Editing a minibinder against a flavin reductase

The target, a flavin reductase from Burkholderiales: MNSALPTSVLRSALPFSQREFRDALGQFATGVTIITARSAEGHAVGSTVSSFNALSLAPSLVLWSLGLKANSLPVFRHCTHYAIHVLAASQKPLAELFARKGADRFSHTPHHDSEHGVPLLEGCSAVFECRNLRQHEEGDHLLFIGEVDRCEHHTDRAPLLYHSGHMHAHGFVR

The starting design, a 65-residue minibinder: SEAEEYEFQLLVYRAMMAQLILLIAIAENSPEPDEKELRELEEQFENVMVRYFAALAEYEEAQAQ

The binder meets the site with two helices. Helix 1 lies across the target's strands and beside its Ser50–Ser51 loop, while helix 2 rests mainly on the target's N-terminal region, around Arg11, Gln18, Phe21 and Arg22. All structures and binding outcomes here are computed, not measured. Each mutant is compared with the baseline, the best design so far.

1. Do A15N, M17R and L22F together do anything to binding? Result: Yes, they are predicted to weaken it greatly. In helix 1, Ala15 only grazes the target, Met17 rests on target Phe21 and Leu25, and Leu22 meets target Thr48, Ser50 and Tyr162. The mutant cannot be placed reliably, so contacts cannot show which edit is responsible. The starting design remains the baseline.

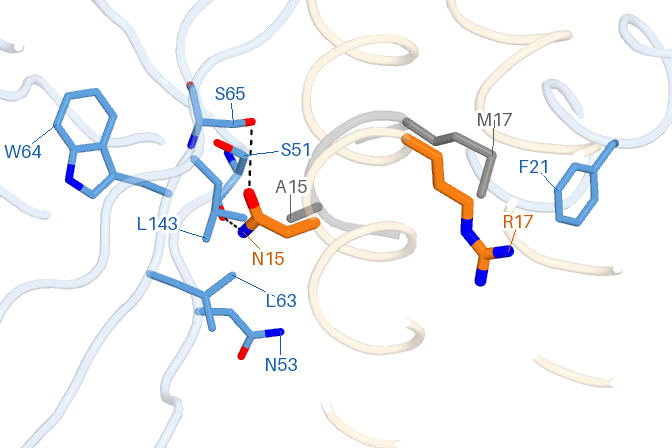
A15N and M17R, with old side chains in gray, new ones in orange and target residues, including Phe21, Ser51 and Ser65, in blue. Each close-up shows one of several predicted models, with close polar atoms joined by dashes; the text goes by what most predictions agree on, which may be fewer bonds.

2. Would Q19E, L22F and E40D make a stronger or a weaker candidate? Result: Stronger, by prediction. Binder Glu19 loses a hydrogen bond to the backbone of target Thr48 but adds one to the Ser50 side chain, and Phe22 keeps leucine's partners. In helix 2, Asp40 forms a salt bridge with target Lys69, which Glu40 hardly reaches. Either new carboxylate may help, though no edit is isolated. All three enter the baseline.

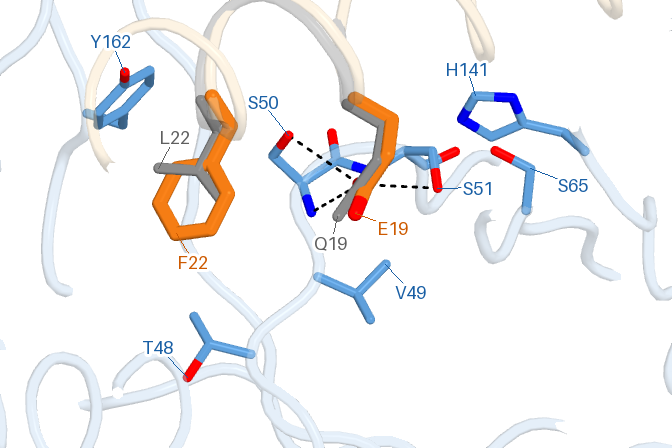
Q19E and L22F beside target Thr48, Val49, Ser50, Ser51 and Tyr162.

3. Is the mutant with E19L and F22L predicted to be the better binder? Result: No, it is predicted to be far worse, and its position on the target is uncertain. A leucine side chain cannot make binder Glu19's hydrogen bonds to target Ser50 and Ser51. That is a plausible cause, although the ring against target Tyr162 is lost too.

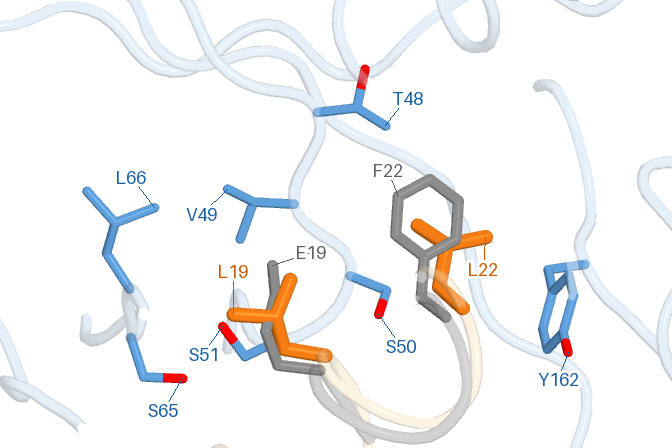
E19L and F22L near target Thr48, Ser50, Ser51 and Tyr162.

4. Are E46Q and F53Y likely to harm binding? Result: Yes, the predicted harm is large. In helix 2, Glu46 forms a salt bridge with target Arg11, and Phe53 sits among target Leu14, Phe16 and Phe21. Removing the charge or bringing a hydroxyl into that oily patch could each be costly, but no dependable arrangement emerges to settle it.

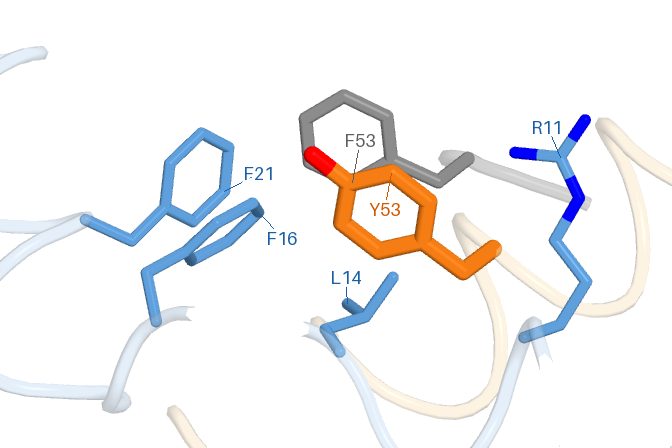
F53Y with target Arg11, Leu14, Phe16 and Phe21.

5. Should we worry about what I24V and F53W do to binding? Result: Yes, binding is predicted to worsen. Shortening Ile24 in helix 1 nearly removes its contact with target Arg22. Binder Trp53 keeps phenylalanine's partners, so its extra bulk reaches nothing new. Lost packing or a poorer ring fit could explain the decline.

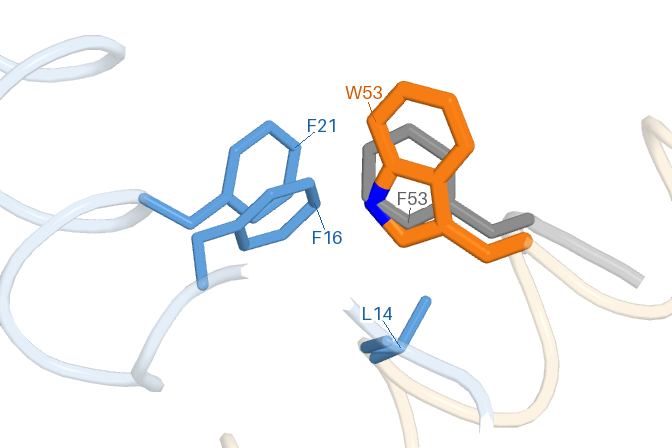
F53W against target Leu14, Phe16 and Phe21.

6. Do A15H, M16D and F53V change binding at all? Result: Yes, predicted binding falls sharply, and no trustworthy complex is found. Binder Asp16 would put a negative charge where methionine lies against target Glu138, which suggests repulsion. Binder His15 might also crowd target Leu63 and Ser65, and Val53 might underfill the patch at target Phe21.

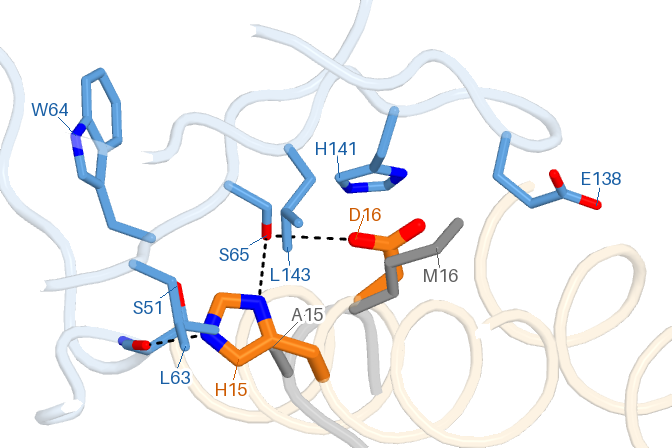
A15H and M16D near target Leu63, Ser65, Glu138 and His141.

7. Would F8I give a stronger or a weaker candidate? Result: Weaker, as modelled. In the baseline, Phe8, early in helix 1, leans on target Leu55 and Ile145. Ile8 holds no lasting contact, and new hydrogen bonds from helix 2 do not make up the difference. The position seems to need reach as well as hydrophobicity.

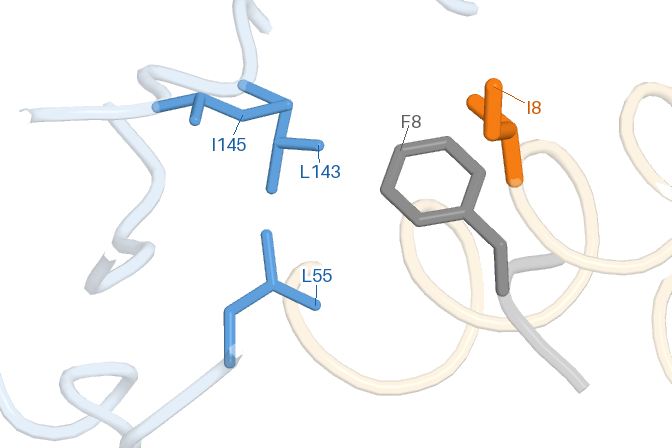
F8I beside target Leu55, Leu143 and Ile145.

8. Is the F45Q mutant predicted to bind better than the baseline? Result: No, it is predicted to bind worse. Phe45 in helix 2 spans target Gln18, Phe21, Arg22 and Leu25. Glutamine keeps only the contact with Gln18, to which it adds a hydrogen bond. That bond apparently cannot replace the ring's broad nonpolar contact.

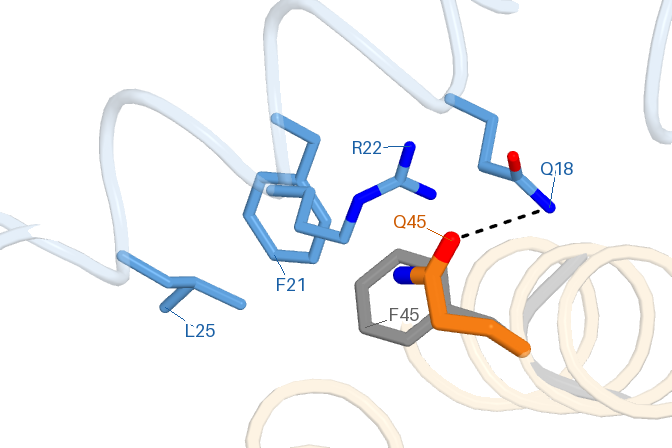
F45Q with target Gln18, Phe21, Arg22 and Leu25.

9. Are M16Q, F22L and E42D likely to be harmful? Result: Yes, a large loss of binding is predicted. The edits make the contact with target Glu138 and His141 more polar, remove the ring beside target Tyr162, and shorten the acid paired with target Arg22. Any of these might matter, but the mutant's placement is too uncertain to tell.

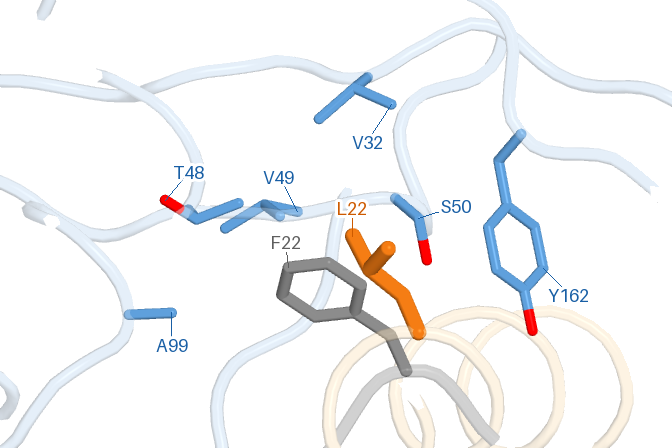
F22L near target Thr48, Ser50 and Tyr162.

10. Are A18F and E46H cause for concern? Result: Yes, binding is expected to weaken. Phe18 in helix 1 keeps alanine's backbone hydrogen bond to target Ser50 and gains packing against target Leu25 and Phe28. Binder His46, however, loses the salt bridge to target Arg11 and the hydrogen bond to target Gln18. Those losses may outweigh the added packing.

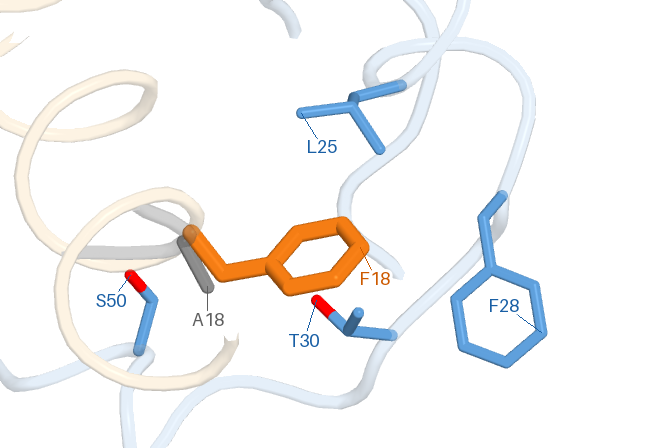
A18F among target Leu25, Phe28, Thr30 and Ser50.

11. Do E37T and F45K have any effect on binding? Result: Yes, they are predicted to weaken it severely, leaving no reliable bound structure. Thr37 in helix 2 cannot keep glutamate's salt bridge to target Lys101. Binder Lys45 would replace a well-packed ring with a positive charge near target Arg22, probably a poor match.

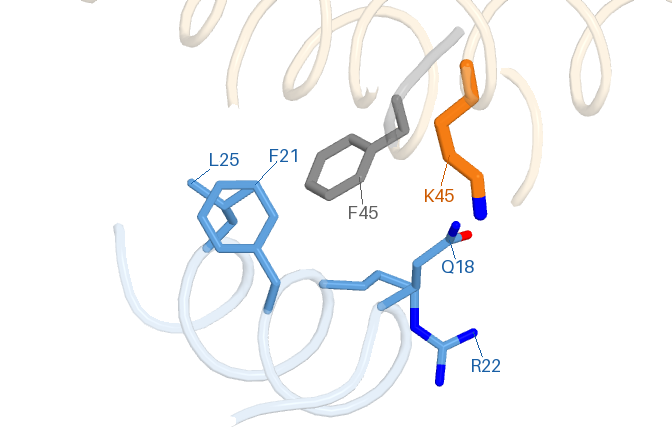
F45K beside target Gln18, Phe21, Arg22 and Leu25.

12. Would the L20F mutant be a stronger or a weaker candidate? Result: Much weaker, the prediction says. Leu20 in helix 1 fits against target His141. A rigid, larger ring may not fit there, though without a credible placement for the mutant this remains an inference.

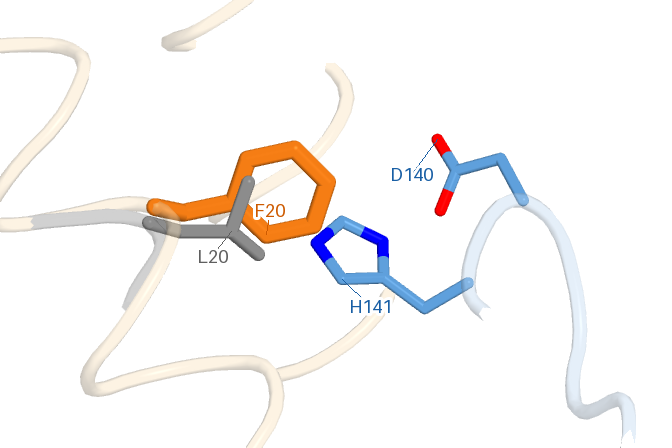
L20F next to target Asp140 and His141.

13. Are F8W, E19Q and A25G predicted to give a better binder? Result: No, they are predicted to give a worse one. Binder Trp8 keeps target Ile145 but loses Leu55, and Gln19 gives up both the charge and the bond to target Ser50's side chain. Binder Gly25, like alanine, only brushes target Tyr162 and Gly165. Contacts are also gained elsewhere, so the cause is unclear.

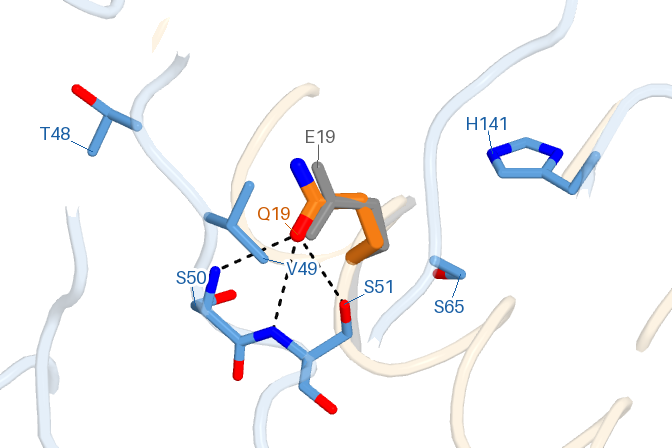
E19Q with target Val49, Ser50 and Ser51.

14. Is M16I likely to harm binding? Result: No, it is predicted to help. Binder Ile16 keeps methionine's partners, target Glu138 and His141. Along helix 1, Gln9 gains a hydrogen bond to target Glu138, and Val12 settles against target His136 and Glu138. The compact, branched side chain may seat the helix better, even though binder Phe8 loses target Leu55 and binder Glu19 loses its bond to target Ser50's side chain. M16I joins the baseline.

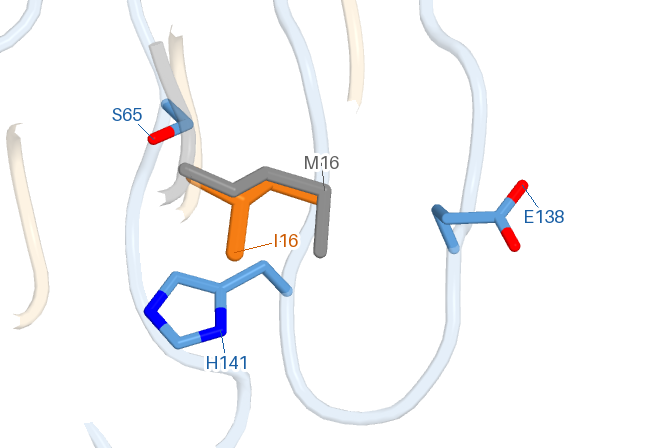
M16I near target Ser65, Glu138 and His141.

15. Is there reason to worry about M17R? Result: Yes, predicted binding is far worse. Binder Met17 touches target Phe21, and Arg17 touches both Phe21 and Leu25, but it brings a charge onto that nonpolar surface, probably at a high cost in lost hydration. Hydrogen bonds from binder Gln9 and Glu58 also disappear. This edit could account for the first mutant's outcome.

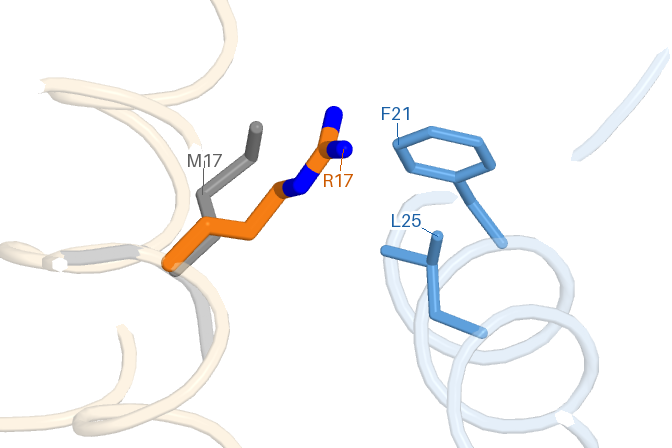
M17R against target Phe21 and Leu25.

16. Do A15N and A25G do anything to binding? Result: Yes, they are predicted to strengthen it. Where alanine makes scant contact, binder Asn15 hydrogen-bonds to the backbones of target Ser51 and Ser65 and to the Ser65 side chain, and nestles against target Leu63, Trp64 and Leu143. Binder Gly25 loosens its contact with target Gly165, whose backbone now bonds to binder Asn29, and binder Ala18 loses its bond to target Ser50. Asn15 looks the likelier contributor, but neither edit is tested alone. Both are kept.

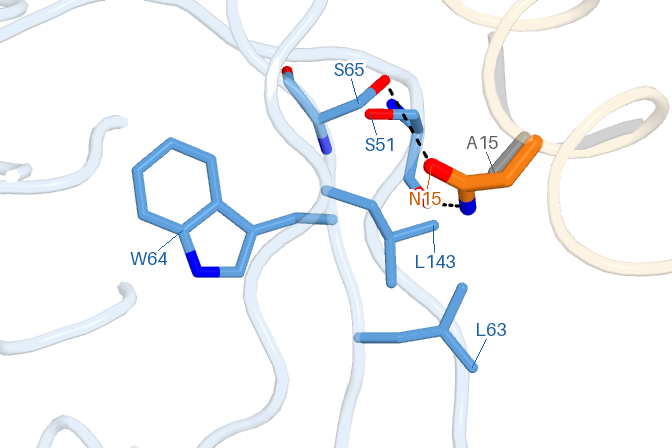
A15N among target Ser51, Leu63, Trp64, Ser65 and Leu143.

The best design carries A15N, M16I, Q19E, L22F, A25G and E40D. It is predicted to bind far better than the start, and its interface is modelled with confidence.

Its sequence: SEAEEYEFQLLVYRNIMAELIFLIGIAENSPEPDEKELRDLEEQFENVMVRYFAALAEYEEAQAQ

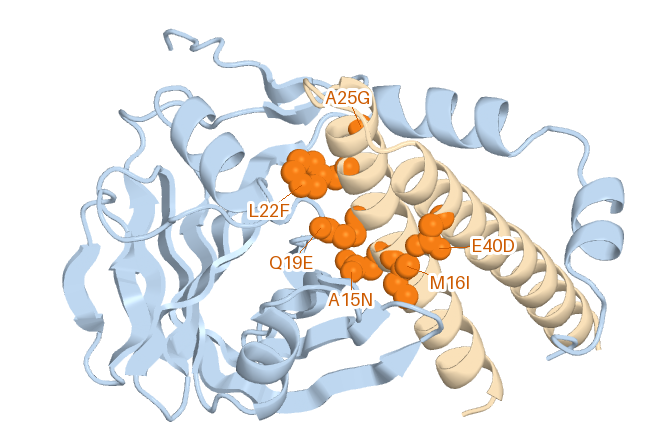
The final complex, with the target in pale blue, the binder in pale orange and side chains that differ from the start as orange spheres.

On binder helix 1, the predictions favor hydrogen-bonding side chains facing target Ser50, Ser51 and Ser65, namely Asn15 and Glu19, though each arrives alongside other edits. Around them they favor nonpolar residues of suitable shape: Phe8 reaching target Ile145, Ile16 and Leu20 at target His141, Met17 at target Phe21 and, less certainly, Phe22 at target Tyr162.

On binder helix 2, they favor Phe45 and probably Phe53 over the hydrophobic patch around target Phe21. Acids at binder positions 37, 40, 42 and 46 pair with target Lys101, Lys69, Arg22 and Arg11 respectively and seem worth keeping, although none is tested alone.

The predictions argue against charged or polar replacements facing target Phe21, against trading the ring at binder position 8 for a shorter side chain, and against a bulky ring at position 20. Extra contacts appear useful only when their chemistry suits the surface they touch.